# Fitting a Nanobody to an Ester Cyclase, One Side Chain at a Time

## The site and the starting nanobody

One glutamate stands out on the surface described here. It sits on a target loop, and all three binding loops of the nanobody reach it. Around it lies a mixed neighborhood: another acidic residue nearby, a nonpolar loop to one side, and a helix that presents both a glutamate and two leucines. The protein is an ester cyclase from Aequorivita, and the sequence shown may be only one domain of it.

Target sequence: MVDLNISYLERKIIMSKERNIQAQETFGDAVNSGNLENIRGVVSENVKDHDPAEIQGKGAQGFIDFFSMMRKAFPDFKVDVKHMVTDEENVSFAYTASGTHKGNFMGISPTGKSFQVRGMQISRFEDGKLIERWGSTDELGILKQLGFDPTS

Starting nanobody: QVQLQESGGGSVQAGGSLKLSCAASGRNFNAIIMGWFRQAPGQDREFVATIALDGYTRYADSVKGRFTISRDNAKNTGYLQMNSLKPEDTAVYYCAASHLMGRLDRGVGVYWGQGTQVTVSS

Modelled complex:
Amino acid sequence: MVDLNISYLERKIIMSKERNIQAQETFGDAVNSGNLENIRGVVSENVKDHDPAEIQGKGAQGFIDFFSMMRKAFPDFKVDVKHMVTDEENVSFAYTASGTHKGNFMGISPTGKSFQVRGMQISRFEDGKLIERWGSTDELGILKQLGFDPTS
Amino acid sequence: QVQLQESGGGSVQAGGSLKLSCAASGRNFNAIIMGWFRQAPGQDREFVATIALDGYTRYADSVKGRFTISRDNAKNTGYLQMNSLKPEDTAVYYCAASHLMGRLDRGVGVYWGQGTQVTVSS
Repeated sequence: MVDLNISYLERKIIMSKERNIQAQETFGDAVNSGNLENIRGVVSENVKDHDPAEIQGKGAQGFIDFFSMMRKAFPDFKVDVKHMVTDEENVSFAYTASGTHKGNFMGISPTGKSFQVRGMQISRFEDGKLIERWGSTDELGILKQLGFDPTS
Repeated sequence: QVQLQESGGGSVQAGGSLKLSCAASGRNFNAIIMGWFRQAPGQDREFVATIALDGYTRYADSVKGRFTISRDNAKNTGYLQMNSLKPEDTAVYYCAASHLMGRLDRGVGVYWGQGTQVTVSS
């Protein structure tokens, strides 16, 4: 009796984790492929981003517009997940973000240089849709690798 | 270290205009985002406007159409042109700047000025 109830709960947790992982992978695939409209399918209309970029608007459109800007500046922009930890509602991951500076980046003319930096994110999901995120990318590292050190 | 110095505050009658300036001093400071916040007595500091290095701007709803943020990157200086001022615009205005792309109201990686008083009388 107890073992059956534990097994059922464990299976429910596994299915929830798998659904949320798939949603996060859909988001990442959209970013990496440039098919950014696919982001809408995995983001709640009431999503809360705790760490938005200054130019980032609200909701799914905010993410779409931000990554559109990033891909214009860095046409090969890529987020490569290196490690992932999950529970029933959260997907947390370490990633590498990379790109080659071939377009205007927030007023910085193309340098032709490349960057590769660490990032971390916690994504909280409800019913396979992103409802909340925290994230930090090594932005100073990007600037330094492109030849700009705002701290010198 | 980086220092931000506001200027251009003062007293005006409702409907008047003021232009605030924020000069960054120190070594080679290259702000990605510059902005203005304000705080009235007894209130939380509130977002007013930001401008990115590439010219992208964002405004609080309460100031859209009346305030214009700009920057002169060669002078490392930001500006806030405030038109059609109302008594509710009375506050200490703080300049803020960051090397990062994140929003200034997060507080992470943000340099702040000491503030300049703006008083709008009826």

Residues are numbered sequentially along each chain. Both the structures and the outcomes below come from computation; nothing has been measured.

The distinctive glutamate is target Glu54. In the starting model, binder Arg58 forms a salt bridge with it, Thr50 hydrogen-bonds to it, Ile33 rests against it, and the backbone of Met101 hydrogen-bonds to its backbone. Met101, in CDR3, also reaches target Phe66, Phe105, Met106 and Glu139. Binder Arg106 forms a salt bridge with target Asp51.

Each variant below is built on the reference, meaning the best design so far. It pays to guess each result before reading on.

## L53M with Y56V

Both changes fall in CDR2. Leu53 lies against target Met106 and Ile108, and Tyr56 covers target Ile55. The variant swaps one flexible nonpolar side chain for another and trims an aromatic ring to a small nonpolar group.

In silico, the variant performs about as well as the reference, which stays in place. Met53 makes only light contact with Met106 and Gly107, while Val56 still covers Ile55. Both new side chains remain nonpolar, which probably explains why so little is lost.

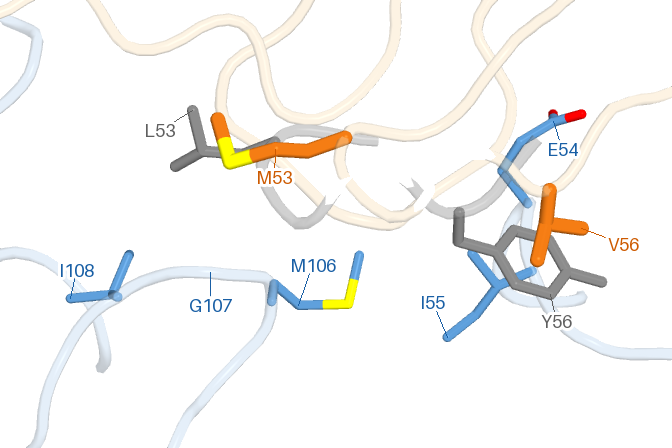
L53M and Y56V near target residues Glu54, Ile55, Met106, Gly107 and Ile108, with the old side chains in gray, the new ones in orange and the target in blue. Dashes in these pictures mark polar contacts in a single prediction; the discussion ignores those that don't recur across predictions.

## Y56E

The same CDR2 tyrosine, still lying against target Ile55, is now replaced by glutamate, which is negatively charged.

This variant is predicted to bind far more weakly, and the reference is kept. The model settles on no trustworthy placement, so there are no new contacts to read. A likely reason is that a charged group is a poor partner for nonpolar Ile55, with acidic Glu54 close by as a further discouragement.

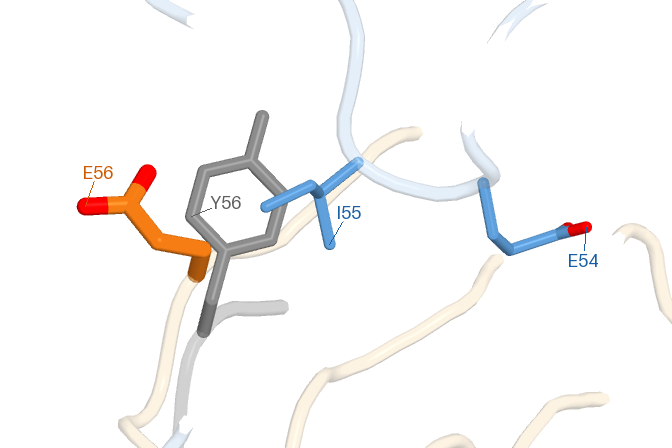
Y56E beside target residues Glu54 and Ile55.

## T50N

Thr50, in CDR2, hydrogen-bonds to target Glu54 and rests against it. Asparagine is also polar and uncharged, but somewhat larger.

The modelled interface deteriorates severely, and the reference does not change. Again the binding arrangement cannot be trusted. Since asparagine can hydrogen-bond too, the lost contacts do not fully explain the result; the extra size may be what the spot resists.

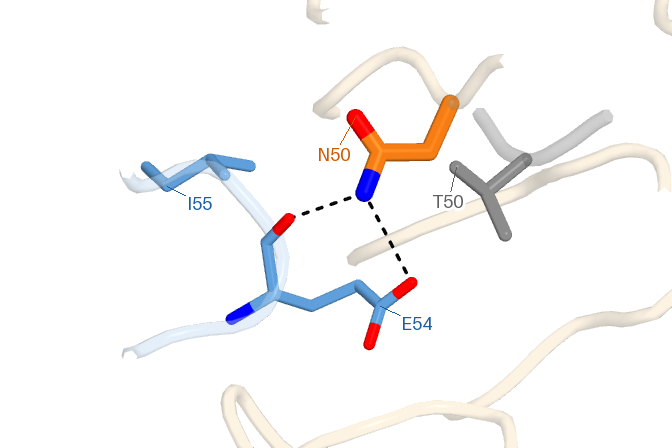
T50N beside target residues Glu54 and Ile55.

## D54E with L104S

Binder Asp54, in CDR2, touches target Met106 and shares a backbone-to-backbone hydrogen bond with it. Leu104, in CDR3, only grazes target Glu54. One change lengthens an acidic side chain; the other replaces a nonpolar side chain with a small polar one.

The pair underperforms the reference by a wide margin in silico, so neither change is carried forward. No reliable pose emerges. The contacts do not say which change does the harm, because the two are never tried apart.

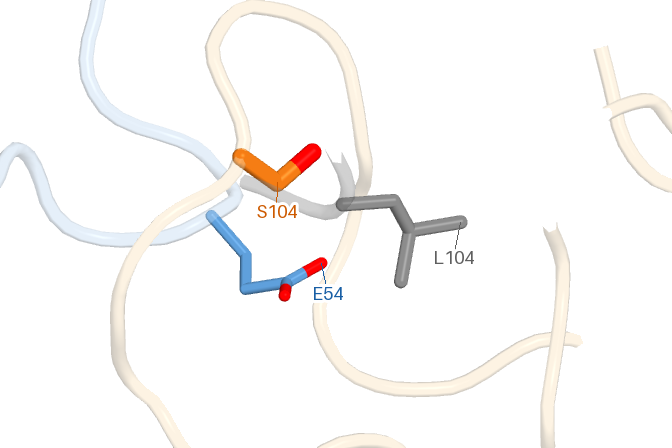
L104S beside target residue Glu54.

## H99F with L100F

These neighbors sit in CDR3. His99 lies against target Pro150, and Leu100 touches target Glu139 on the helix. Both become phenylalanine.

The variant outperforms the reference in silico and becomes the new reference. Phe99 keeps the contact with Pro150, while Phe100 still touches Glu139 and now also reaches Leu140 and Leu143. The larger nonpolar surface against those leucines is a plausible source of the gain, though the two changes are not separated.

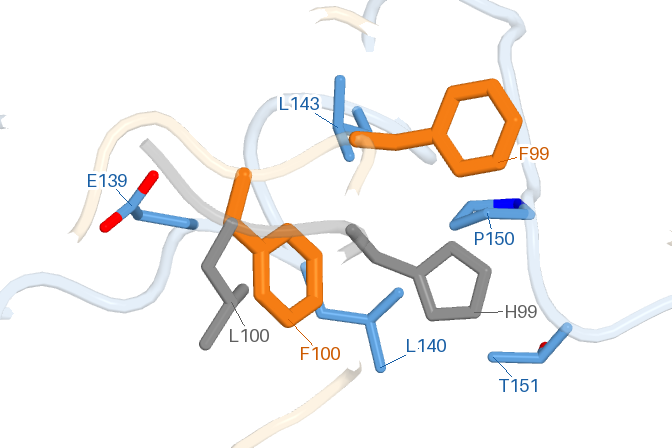
H99F and L100F near target residues Glu139, Leu140, Leu143, Pro150 and Thr151.

## Y56T

Tyr56 is still in place, covering target Ile55. Threonine is close in size to valine but carries a hydroxyl group.

The variant is predicted to bind much more weakly, and the reference stands. The model offers no dependable pose. Valine, nearly the same size, is tolerated here when paired with L53M, so polarity looks a likelier culprit than the loss of bulk.

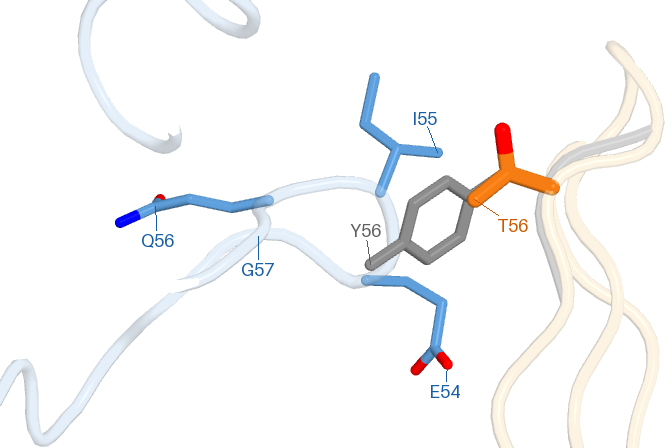
Y56T laid onto the earlier design's pose, near target residues Glu54, Ile55, Gln56 and Gly57.

## I33S

Ile33, in CDR1, rests against target Glu54. Serine is smaller and polar.

The modelled interface deteriorates sharply, and the reference remains as it was. The prediction no longer converges on a believable arrangement. The probable cause is the loss of nonpolar bulk, which a serine cannot replace.

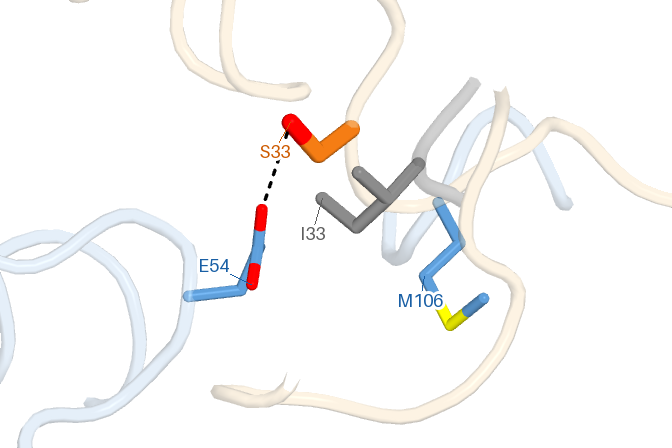
I33S near target residues Glu54 and Met106.

## I32L

Next to it in CDR1, Ile32 lies against target Met106 and Ile108. Leucine has the same size and the same nonpolar character, but branches differently.

The variant is predicted to bind far more tightly, and it replaces the reference. Leu32 is seen against Met106, without the contact to Ile108. The listed contacts therefore do not account for so large a gain; a difference in side-chain shape is the only evident candidate.

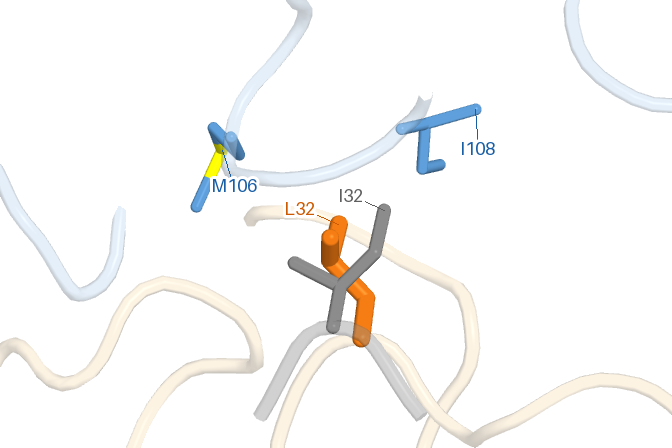
I32L near target residues Met106 and Ile108.

## T50K with F99Y

Thr50 still hydrogen-bonds to target Glu54, and Phe99 lies against target Pro150. The first change brings in a long, positively charged side chain; the second adds a hydroxyl group to the aromatic ring.

In silico the variant falls far behind the reference, which is retained. No credible pose is found. Lysine's charge is opposite to that of Glu54, so charge alone does not explain the failure. Lysine, like asparagine, is larger than threonine, but the tyrosine may share the blame.

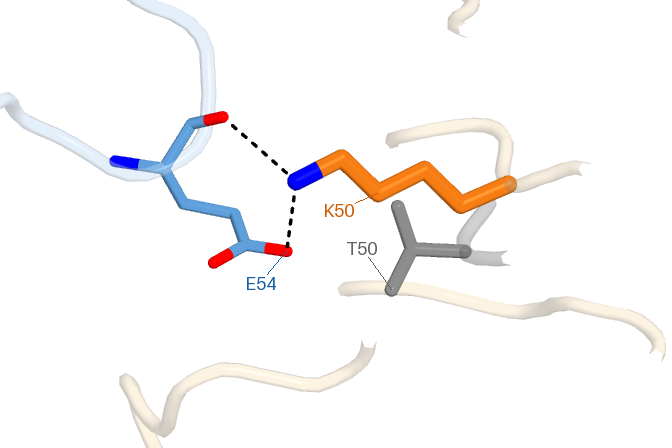
T50K beside target residue Glu54.

## A52V with G102K

Ala52, in CDR2, lightly touches target Ile55 and Met106. Gly102, in CDR3, skims target Pro52, Ala53, Glu54 and Glu139. The variant adds nonpolar bulk at the first position and a long, positive side chain at the second.

The modelled interface improves, and the variant becomes the reference. Val52 now rests against Glu54 and Met106. Lys102 lies against Asp51, and its backbone hydrogen-bonds to Glu139. Nearby, binder Arg103 gains a backbone-to-backbone hydrogen bond with target Pro52. A positive side chain beside acidic Asp51 makes chemical sense, but how the two changes share the benefit is unknown.

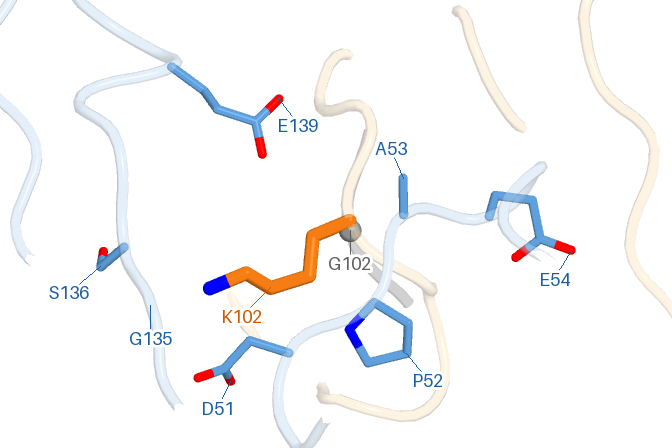
G102K near target residues Asp51, Pro52, Ala53, Glu54, Gly135, Ser136 and Glu139.

## V52M with R103Y

Val52 touches target Glu54 and Met106. Arg103, in CDR3, does more: it lies against Pro52 and Glu54, shares the backbone hydrogen bond with Pro52, and its side chain hydrogen-bonds to the backbone of Ala53 and Gln56. The changes are to methionine and tyrosine.

The variant is predicted to bind far more weakly, leaving the reference unchanged. Its pose is too uncertain to interpret. Losing a positive charge beside Glu54 is a reasonable suspect, yet the methionine cannot be cleared.

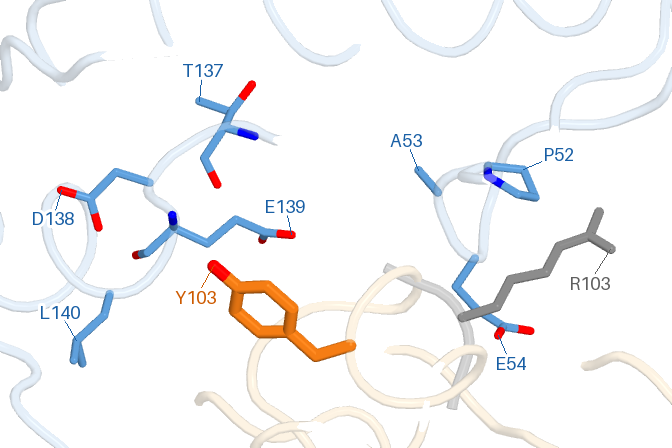
R103Y laid onto the earlier design's pose, near target residues Pro52, Ala53, Glu54, Thr137, Asp138, Glu139 and Leu140.

## F99E

Phe99 lies against target Pro150. Here an acidic side chain takes the place of the aromatic one.

The variant underperforms the reference in silico, which is kept. Glu99 still touches Pro150, but other contacts vanish: binder Arg27 lets go of target Ser152, and binder Phe29 leaves target Phe148. A charged group probably suits the nonpolar proline less well than an aromatic ring does.

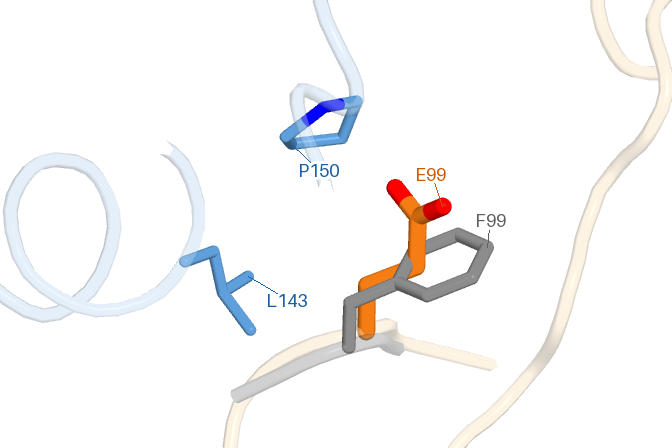
F99E near target residues Leu143 and Pro150.

## F29S with F100G

Phe29, in CDR1, lies against target Phe148. Phe100, in CDR3, covers Glu139, Leu140 and Leu143 on the target helix. Both aromatic rings are removed, one in favor of a small polar side chain and the other in favor of no side chain at all.

The modelled interface deteriorates, and the reference holds. Ser29 still touches Phe148, but Gly100 makes only slight contact with Glu139. Contacts from binder Leu53 to Ile108 and from Met101 to Met70 disappear, as does the side-chain hydrogen bond from Tyr111 to the backbone of Pro150. In exchange, Lys102 reaches Glu139, and Arg106 touches Asp51 and forms a salt bridge with it. The lost nonpolar surface probably outweighs these gains, although the two changes are not tested separately.

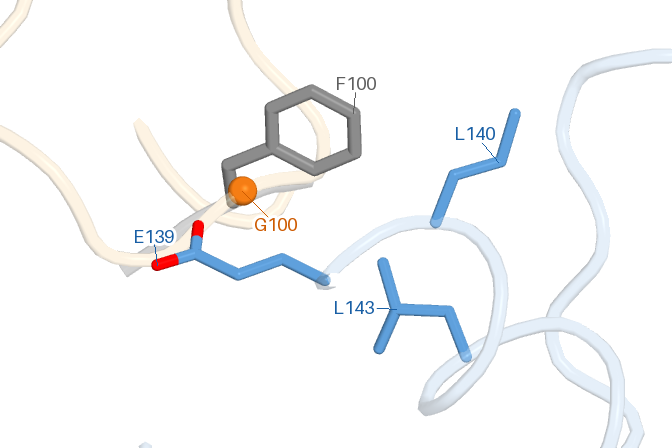
F100G near target residues Glu139, Leu140 and Leu143.

## R103K

Arg103 returns with its contacts to Pro52 and Glu54 and its hydrogen bonds to the backbone of Pro52, Ala53 and Gln56. Lysine keeps the positive charge on a different side chain.

The variant comes out level with the reference, which is not replaced. Lys103 retains the backbone hydrogen bond with Pro52 and touches Pro52, Ala53 and Glu54, but the side-chain hydrogen bonds to Ala53 and Gln56 are gone. Binder Asp105 also comes near Glu54, a pairing of like charges. Keeping the positive charge next to Glu54 may be what preserves the predicted binding.

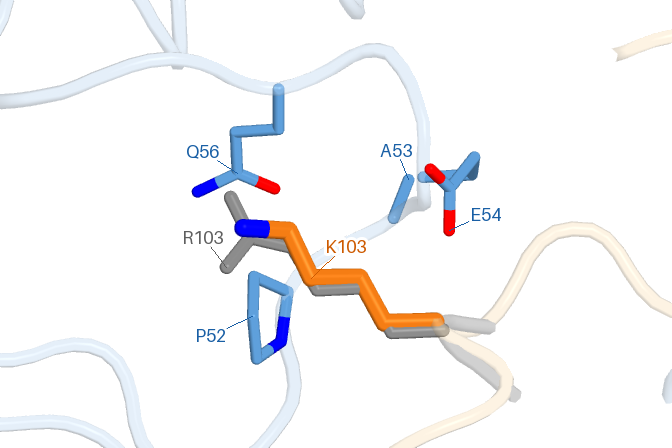
R103K near target residues Pro52, Ala53, Glu54 and Gln56.

## L53F with R103Y

Leu53 now lies against target Gly107 and Ile108, and Arg103 holds the contacts just described. Both positions receive an aromatic side chain.

The variant is predicted to bind much more weakly, and the reference stays. The whole pose shifts. Phe53 touches Met106 and Gly107. Tyr103 keeps its backbone hydrogen bond with Pro52 and its contacts with Pro52 and Glu54, but not the side-chain hydrogen bonds. Binder Gln1, Val2 and Asn28 pick up contacts with Thr151 or Phe148, while Arg27 loses Ser152 and Phe29 loses Phe148. The missing positive charge at position 103 is again a fair suspect, with L53F not excluded.

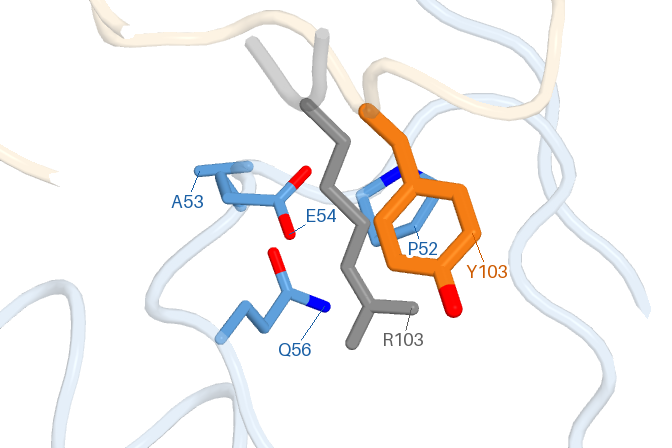
R103Y near target residues Pro52, Ala53, Glu54 and Gln56.

## The best design

The overall best is the reference that carries H99F, L100F, I32L, A52V and G102K. It is predicted to bind far more tightly than the starting nanobody.

Final nanobody: QVQLQESGGGSVQAGGSLKLSCAASGRNFNALIMGWFRQAPGQDREFVATIVLDGYTRYADSVKGRFTISRDNAKNTGYLQMNSLKPEDTAVYYCAASFFMKRLDRGVGVYWGQGTQVTVSS

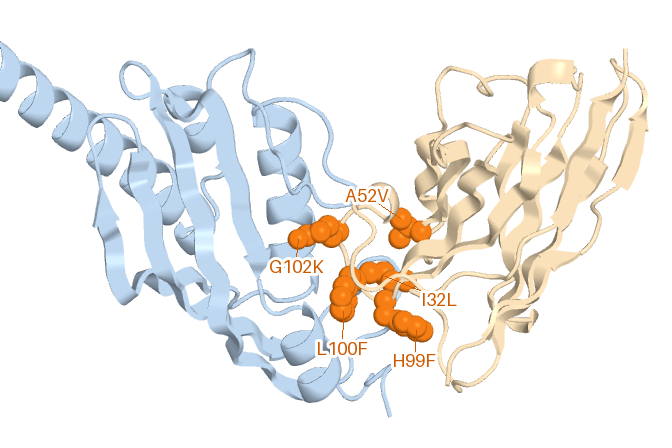
The whole final complex, with the target in pale blue, the binder in pale orange and the side chains that differ from the start shown as orange spheres.

## What this target wants from a binder

The predictions favor a binder that surrounds target Glu54 with matched chemistry. Arg58 supplies a salt bridge, and Thr50 a hydrogen bond; at position 50, asparagine fails alone and lysine fails alongside F99Y, so a compact threonine is the safer choice. Position 103 appears to need a positive charge: lysine does as well as arginine, whereas tyrosine fails twice, each time with a partner change. Lysine at position 102, near Asp51, comes with a gain it shares with A52V.

The remaining positions favor nonpolar side chains. Ile33 should not become serine. Leucine is favored at position 32, for reasons the contacts leave open. Position 56, over Ile55, accepts tyrosine and apparently valine, but not threonine or glutamate. Aromatic side chains at 99 and 100 suit Pro150 and the helix leucines, and glutamate at 99 is disfavored. Glycine at 100 is doubtful, since it was tried only together with F29S.

What to avoid, then, is acidic or polar groups over the nonpolar patches, extra bulk at position 50, and the loss of positive charge at position 103. Asp54 is best left alone, although its one replacement came paired with L104S. Whether any of these designs truly binds remains to be tested.